Engineer: The target is a globin domain-containing protein from Thioclava.

Target sequence: MTITEPLLPAERAARVKASAARLDFEDPSLFRDAFARLFAVHPELDQVLPNSEGGQQLKYAAMMEVILSTLDPPEEQELELPGLGQMHVLFGAEPDYYTWLSEAVIAGLAAKLGDHWTPELAADWAELFSLVSAQMMAGAAALEDQL

Starting binder: MERKIPFSVEVDKDTGEILISPKEVSVEEFWEQVDRVWDYYEENGDENQKKIAALLFGLALLASIADYANQ

A model of the two together, with the target as the first chain:
Amino acid sequence: MTITEPLLPAERAARVKASAARLDFEDPSLFRDAFARLFAVHPELDQVLPNSEGGQQLKYAAMMEVILSTLDPPEEQELELPGLGQMHVLFGAEPDYYTWLSEAVIAGLAAKLGDHWTPELAADWAELFSLVSAQMMAGAAALEDQL
Amino acid sequence: MERKIPFSVEVDKDTGEILISPKEVSVEEFWEQVDRVWDYYEENGDENQKKIAALLFGLALLASIADYANQ
């Protein structure tokens, strides 16, 4: 897949970026609350996902910054993935699994944004997560061929 | 009962690349490995490598969920 177009149309991307500007992704309560929601529905996931609240918020923030950067024009997205050539061994997951994670994160975003949260914005964020996840899973095999 | 992750991750210090192996490790060991990759790139990596570490973290979350869901 060639990155020659933004993942979202400009109007949808602008809404996502404006809402992200109201958030603090380094706030530990954001992802702590998101994972609490996830574990309430899937309690055994607590046994396989990271359990460090204090040590993970910077990683979540960095992950969110990469995800949001996919909204920028493609010519500004110079991401080389030579270190991910073996990532294909991680794929085998069905698309429904990142819905579990993304729905929990989106609920956390909704709680932080309050009255600024709309059904339209929820759809924008859900589409962004879905498209990024699909690209990550599809791109690992293609990048391995380039190495 | 100890849960296992069917993947091991590390950084090849000679090349700076992430190495992922289909090796069964404990959940605690796996996430310590992810933390070590993160710390290595935060200390030694360029901006692109730091973005790759963030992507690895996201993929590790997805892979762990997928492995659990397929049990």
């Amino acid at each position: 897949m060639t990155i020659t177009e933004p993942l979202l149309p400009a109007e949808r991307a602008a809404r996502v970026k404006a809402s992200a500007a109201r958030l603090d992704f380094e706030d530990p309560s954001l992802f702590r609350d998101a994972f609490a929601r996830l574990f309430a529905v899937h309690p055994e996931l607590d046994q396989v996902l990271p359990n460090s609240e204090g040590g993970q918020q910077l990683k979540y923030a960095a992950m969110m910054e990469v995800i949001l950067s996919t909204l920028d024009p493609p010519e500004e997205q110079e991401l080389e993935l030579p270190g991910l050539g073996q990532m294909h061994v991680l794929f085998g997951a069905e698309p429904d699994y990142y819905t579990w994670l993304s729905e929990a994160v989106i609920a956390g975003l909704a709680a932080k944004l309050g009255d600024h949260w709309t059904p339209e914005l929820a759809a924008d964020w859900a589409e962004l997560f879905s498209l990024v996840s699909a690209q990550m899973m599809a791109g690992a095999a293609a990048l391995e061929d380039q190495l | 009962m100890e849960r296992k992750i069917p993947f091991s991750v590390e950084v090849d210090k000679d090349t700076g690349e992430i190495l992922i192996s289909p090796k069964e490790v404990s959940v605690e060991e796996f996430w310590e490995q992810v933390d070590r990759v993160w710390d290595y790139y935060e200390e030694n990596g360029d901006e692109n490598q730091k973005k790759i570490a963030a992507l690895l973290f996201g993929l590790a979350l997805l892979a762990s969920i997928a492995d659990y869901a397929n049990q």

Analyst: All structures and binding outcomes here are computer predictions, not measurements.

Engineer: What does Ala69Gln do? Binder Ala69, in helix 2, rests against target Tyr97 and Trp100.

Analyst: Predicted binding is essentially unchanged, so the starting design remains the incumbent. Glutamine keeps Tyr97 but loses Trp100, suggesting that this contact is dispensable.

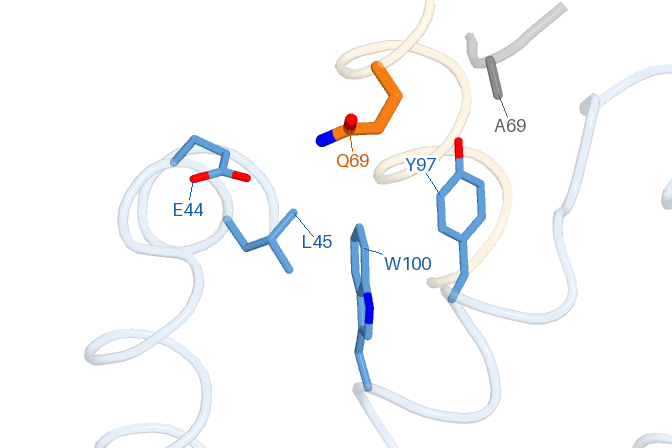
Ala69Gln with target Tyr97 and Trp100, showing the old side chain in gray, the new in orange and target residues in blue. In every panel, a dashed line is a polar contact in that particular model; the text goes by what most predictions agree on, which may be fewer bonds.

Engineer: And Trp38Val with Asn70Tyr? Trp38, in binder helix 1, covers target Leu58, Lys59 and Ala62, while Asn70 grazes target Tyr97.

Analyst: The pair is computed to be unfavorable. Tyr70 hydrogen-bonds to target Glu94, but Val38 retains only Lys59. Losing tryptophan's broad surface may be the cost, though neither mutation is isolated.

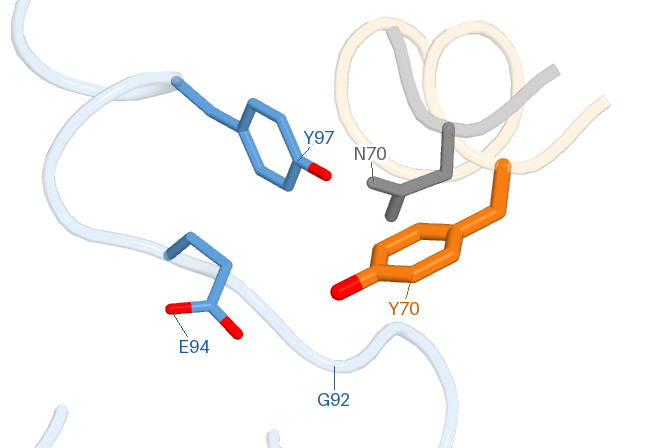
Asn70Tyr with target Gly92, Glu94 and Tyr97.

Engineer: Binder Ile65, in helix 2, sits among target Leu45, Leu49, Tyr97, Trp100 and Leu101. How does Ile65Tyr fare?

Analyst: It is predicted to impair binding. Tyrosine holds only Leu45 and Tyr97, probably because its long, polar-tipped ring fits this hydrophobic pocket poorly.

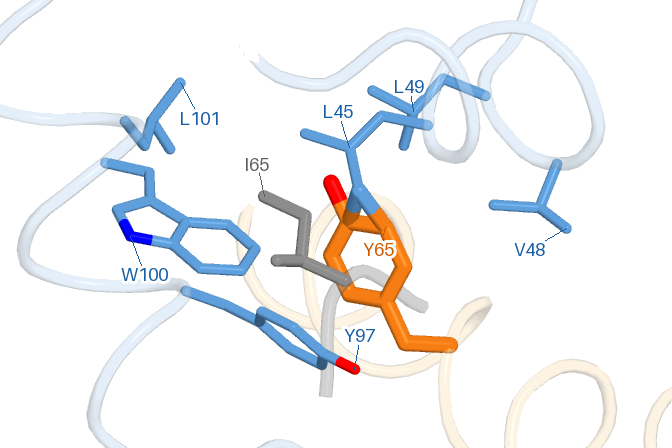
Ile65Tyr with target Leu45, Leu49, Tyr97, Trp100 and Leu101.

Engineer: What about Ile20Gln with Trp31Tyr? Ile20, on binder strand 2, contacts target Met87. Trp31, in helix 1, meets target Leu49 and Pro50 and hydrogen-bonds to the target's Val48 backbone.

Analyst: The mutant is computed to be neutral and is not kept. Gln20 only brushes target Gln86 and Met87, and Tyr31 retains just Pro50. The contacts don't explain why these losses are tolerated.

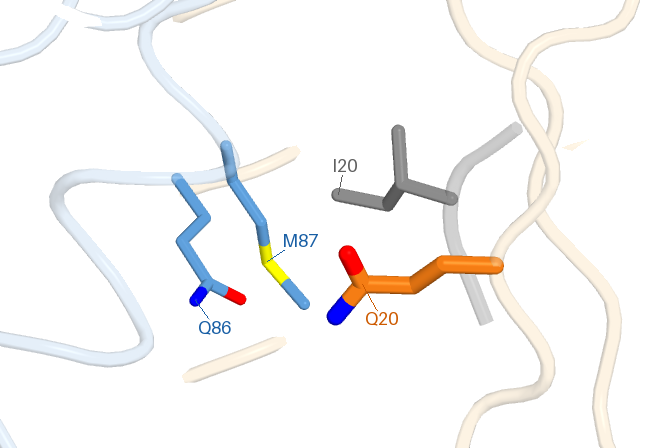
Ile20Gln with target Gln86 and Met87.

Engineer: Leu62Val shortens a helix 2 side chain that touches target Tyr98. What happens?

Analyst: This mutation is predicted to improve binding, and the mutant becomes the incumbent. Valine contacts target Tyr97 as well as Tyr98, so its compact shape may fit better against these rings.

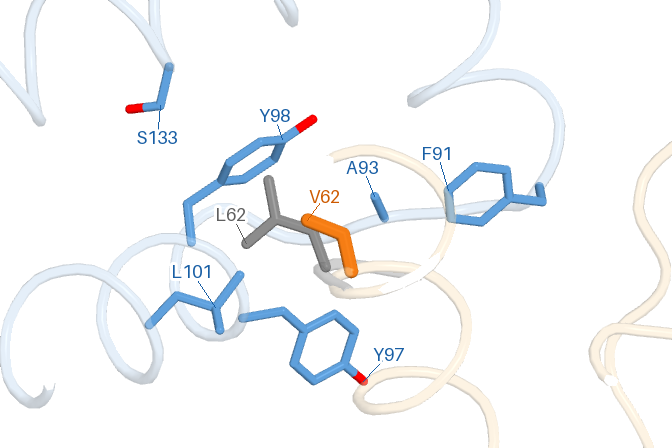
Leu62Val with target Phe91, Tyr97 and Tyr98.

Engineer: And Ile65Leu, where isoleucine fills the pocket of target Leu45, Leu49, Tyr97, Trp100 and Leu101?

Analyst: Predicted binding holds steady, and the incumbent keeps Ile65. Leucine reaches the same residues, suggesting that the pocket accepts either aliphatic shape at this size.

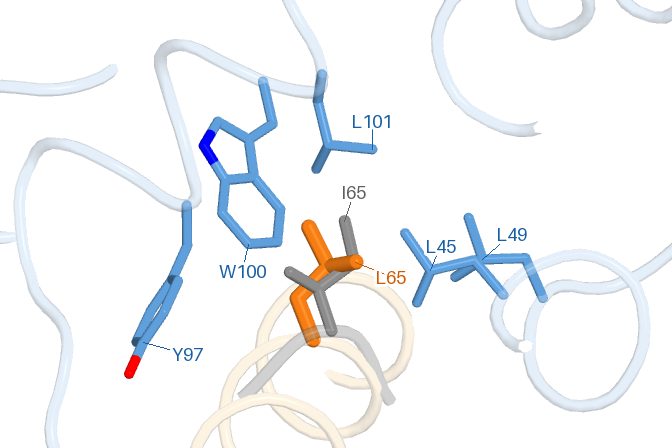
Ile65Leu with target Leu45, Leu49, Tyr97, Trp100 and Leu101.

Engineer: How about Arg3Tyr with Lys51Arg? Arg3, in a binder loop, has no stable target contact, and Lys51, in helix 2, touches target Val66.

Analyst: Together they are computed to be favorable, and both join the incumbent. Arg51 contacts target Val66 and Leu79, binder Leu56 now meets target Met87, and Tyr3 finds no lasting partner. The added packing may help, but neither mutation can be credited alone.

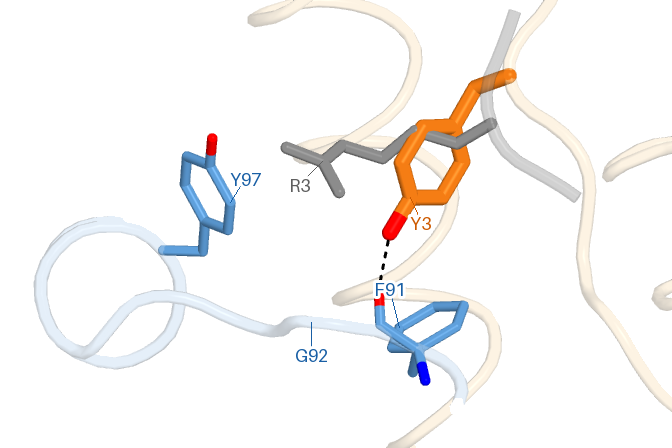
Arg3Tyr with target Phe91, Gly92 and Tyr97.

Engineer: Binder Tyr68, late in helix 2, lies against target His42, Glu44, Leu45 and Trp100. What does Tyr68Phe do?

Analyst: It is predicted to impair binding severely. The ring keeps Glu44 but trades its other partners for target Gln47 and Val48, and binder Phe57 loses target Pro50 and Met63. The hydroxyl probably holds the ring in place.

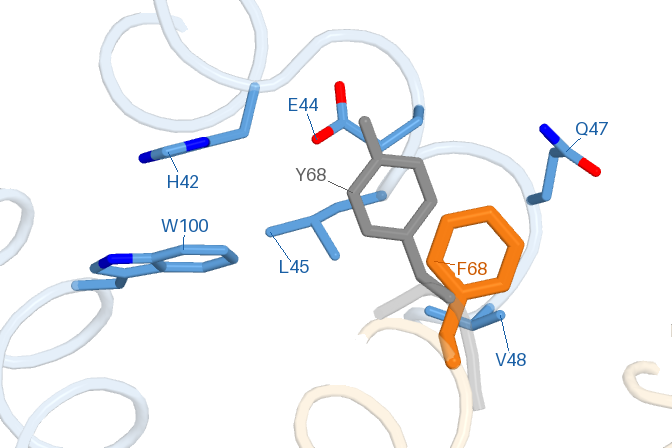
Tyr68Phe with target His42, Glu44, Gln47, Val48 and Trp100.

Engineer: What of Trp38Tyr with Arg51Val? Trp38 spans target Leu58, Lys59 and Ala62, and Arg51 meets target Val66 and Leu79.

Analyst: That combination is computed to be unfavorable. Val51 keeps arginine's partners, while Tyr38 holds only Lys59 and binder Leu56 loses target Met87. Reduced coverage at position 38 is again a plausible but unproven cause.

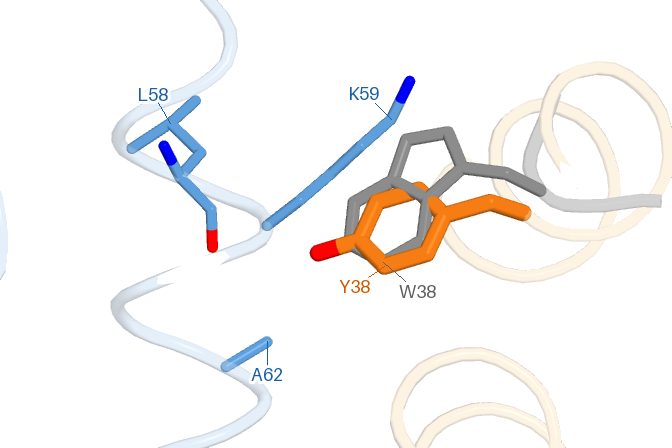
Trp38Tyr with target Leu58, Lys59 and Ala62.

Engineer: And Asn48Thr with Leu56Ser, both in helix 2? Asn48 skims target Glu78 and Leu79, and Leu56 rests on target Met87.

Analyst: This mutant is computed to be strongly unfavorable. Thr48 skims only Glu78, Ser56 scarcely reaches target Leu84 and Met87, and binder Phe7 also loses Met87. A small polar serine may leave that hydrophobic patch uncovered, though Asn48Thr could contribute.

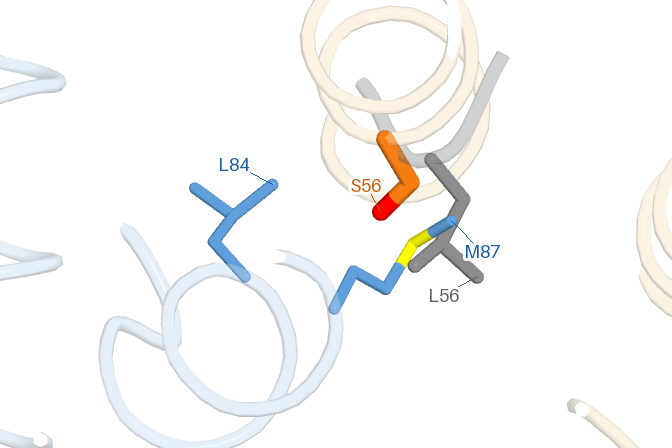
Leu56Ser with target Leu84 and Met87.

Engineer: Tyr68Leu replaces the ring beside target His42, Glu44, Leu45 and Trp100. What follows?

Analyst: Leucine is predicted to impair binding. It keeps Glu44 and Leu45 and adds target Val48, but loses His42 and Trp100, as phenylalanine does. Hydrophobic bulk alone seems insufficient here.

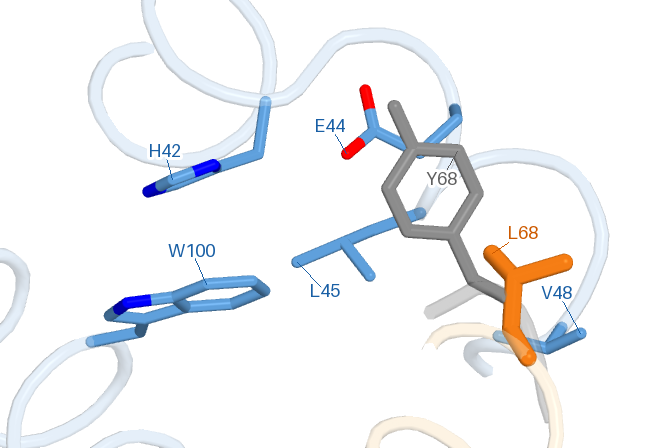
Tyr68Leu with target His42, Glu44, Leu45, Val48 and Trp100.

Engineer: How does Phe7Val with Asp35Asn do? Phe7, on binder strand 1, contacts target Met87 and Leu90. Asp35, in helix 1, forms a salt bridge with target Lys59.

Analyst: There is little computed difference, so the incumbent stands. Val7 keeps both partners, while uncharged Asn35 gives up the salt bridge, which therefore appears nonessential.

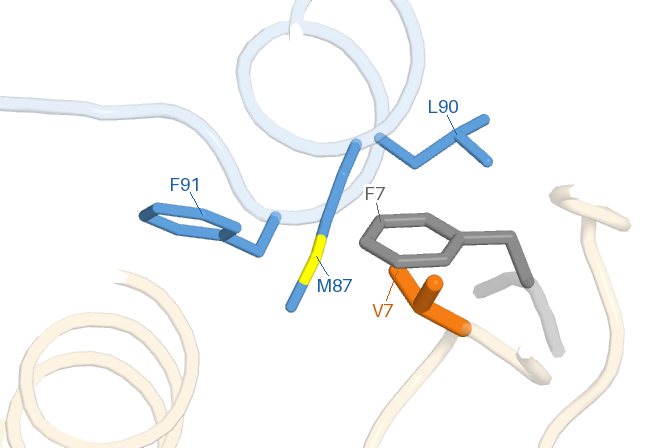
Phe7Val with target Met87, Leu90 and Phe91.

Engineer: And Phe7Ile with Leu61Tyr? Phe7 touches target Met87 and Leu90, while Leu61, in helix 2, sits among target Pro50, Tyr60, Met63 and Leu101.

Analyst: Combined, they are predicted to impair binding. Ile7 adds target Phe91. Tyr61 gains target Phe35, Leu49 and a hydrogen bond to Tyr60, but loses Met63, and binder Phe57 loses target Pro50 and Met63. The larger ring may crowd its neighbor.

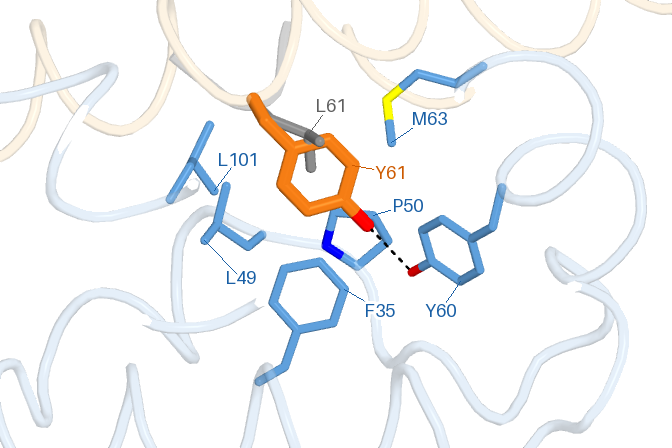
Leu61Tyr with target Phe35, Leu49, Pro50, Tyr60 and Met63.

Engineer: What does Phe7Ile do alone, beside target Met87 and Leu90?

Analyst: It is computed to be neutral, and Phe7 stays. Isoleucine keeps those contacts and adds target Phe91. This points to Leu61Tyr as the likely liability in the previous mutant.

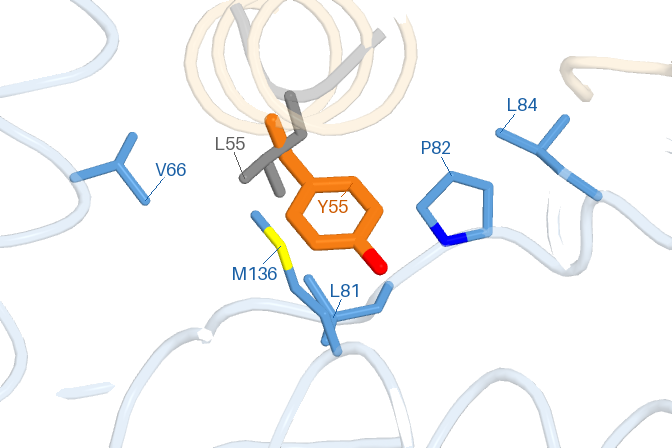
Leu55Tyr with target Val66, Leu81 and Met136.

That close-up belongs to a mutant that comes between Phe7Ile with Leu61Tyr and Phe7Ile alone.

Engineer: That mutant is Ile20Asp with Leu55Tyr. Ile20 contacts target Gly83 and Met87, and Leu55, in helix 2, meets target Val66. How does it fare?

Analyst: The pair is computed to be unfavorable. Asp20 hydrogen-bonds to the target backbone at Gln86 and Met87, and Tyr55 reaches target Leu81 and Met136, but binder Phe57, Leu59 and Leu61 lose contacts. Burying a charge or adding bulk could be responsible.

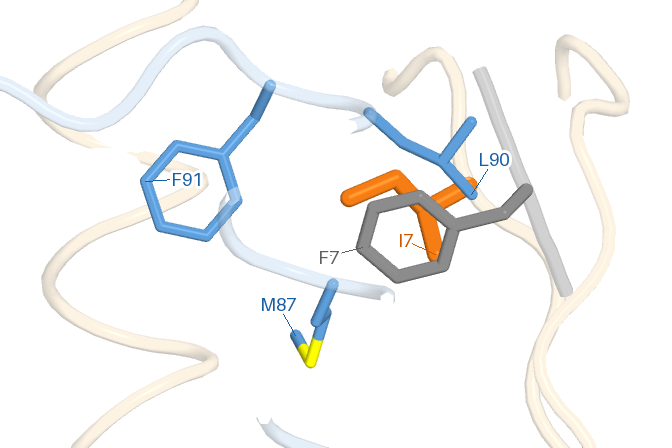
Phe7Ile with target Met87, Leu90 and Phe91.

Engineer: Ser64Gly removes a helix 2 side chain touching target Val48. What is the effect?

Analyst: The mutation is predicted to improve binding and enters the incumbent. Glycine only grazes target Leu45, Val48 and Leu49, while binder Tyr3 gains target Gln47. Removing a hydroxyl from hydrophobic surroundings may help, though contacts are also lost elsewhere.

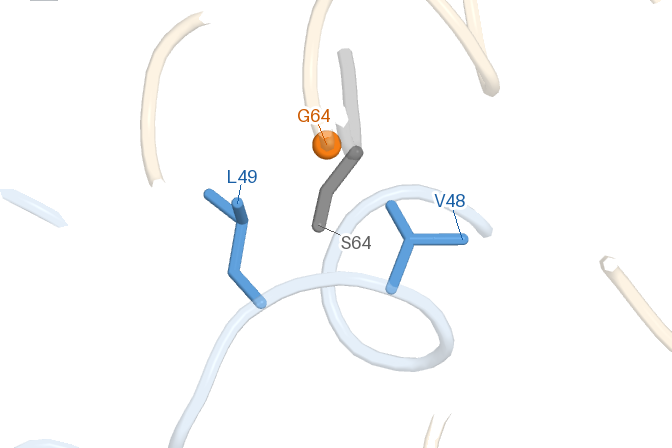
Ser64Gly with target Val48 and Leu49.

Engineer: And Gly58Leu? Gly58, in helix 2, lightly touches target Met63 and Leu101.

Analyst: Predicted binding stays about level, so glycine remains. Leucine settles against Met63, apparently finding room without a net benefit.

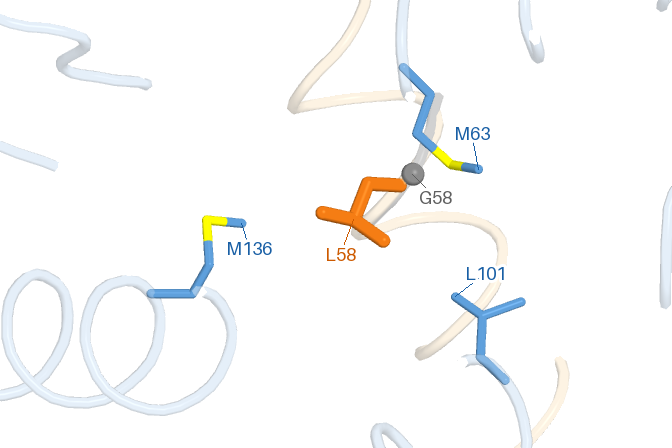
Gly58Leu with target Met63, Leu101 and Met136.

Engineer: What about Met1Arg with Gly58Leu? Binder Met1 brushes target Gln47, and Gly58 skims target Met63 and Leu101.

Analyst: These are computed to be neutral, leaving the incumbent in place. Leu58 again meets Met63, and Arg1 has no consistent partner, suggesting that it contributes little.

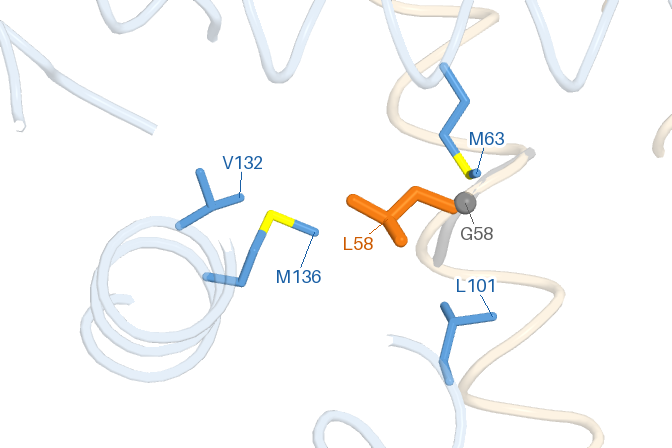
Gly58Leu with target Met63, Leu101, Val132 and Met136.

Engineer: Which design is best overall?

Analyst: The incumbent with Arg3Tyr, Lys51Arg, Leu62Val and Ser64Gly, which together are predicted to improve binding greatly over the start, with a confidently modelled interface.

Final binder: MEYKIPFSVEVDKDTGEILISPKEVSVEEFWEQVDRVWDYYEENGDENQKRIAALLFGLALVAGIADYANQ

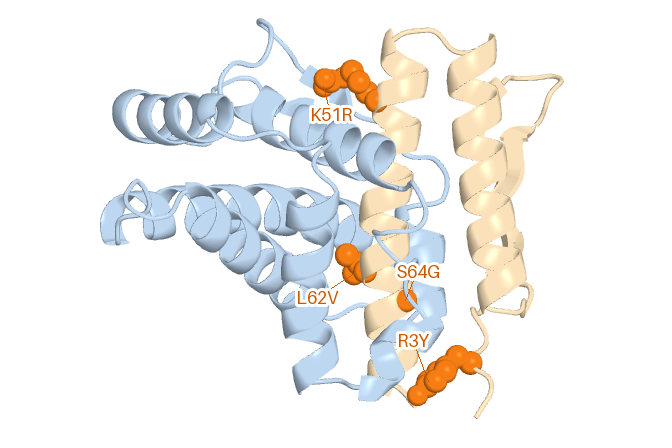
The final complex, with the target pale blue, the binder pale orange and side chains that differ from the start as orange spheres.

Engineer: What does this target want from a binder?

Analyst: The predictions favor a largely hydrophobic helix 2 with closely fitted side chains: valine at binder position 62 against target Tyr97 and Tyr98, glycine at 64, isoleucine or leucine at 65, and probably leucine at 61. Position 68 favors tyrosine, which hydrogen-bonds to target His42 in the final model. Paired mutations give less certain support to binder Trp38, Leu56, and Arg51 together with Tyr3, while positions 7, 35, 58 and 69 tolerate the changes tried.

The predictions disfavor replacing Tyr68 or putting tyrosine at 65, and probably at 61. More tentatively, they argue against shrinking Trp38 or placing serine or aspartate against target Met87.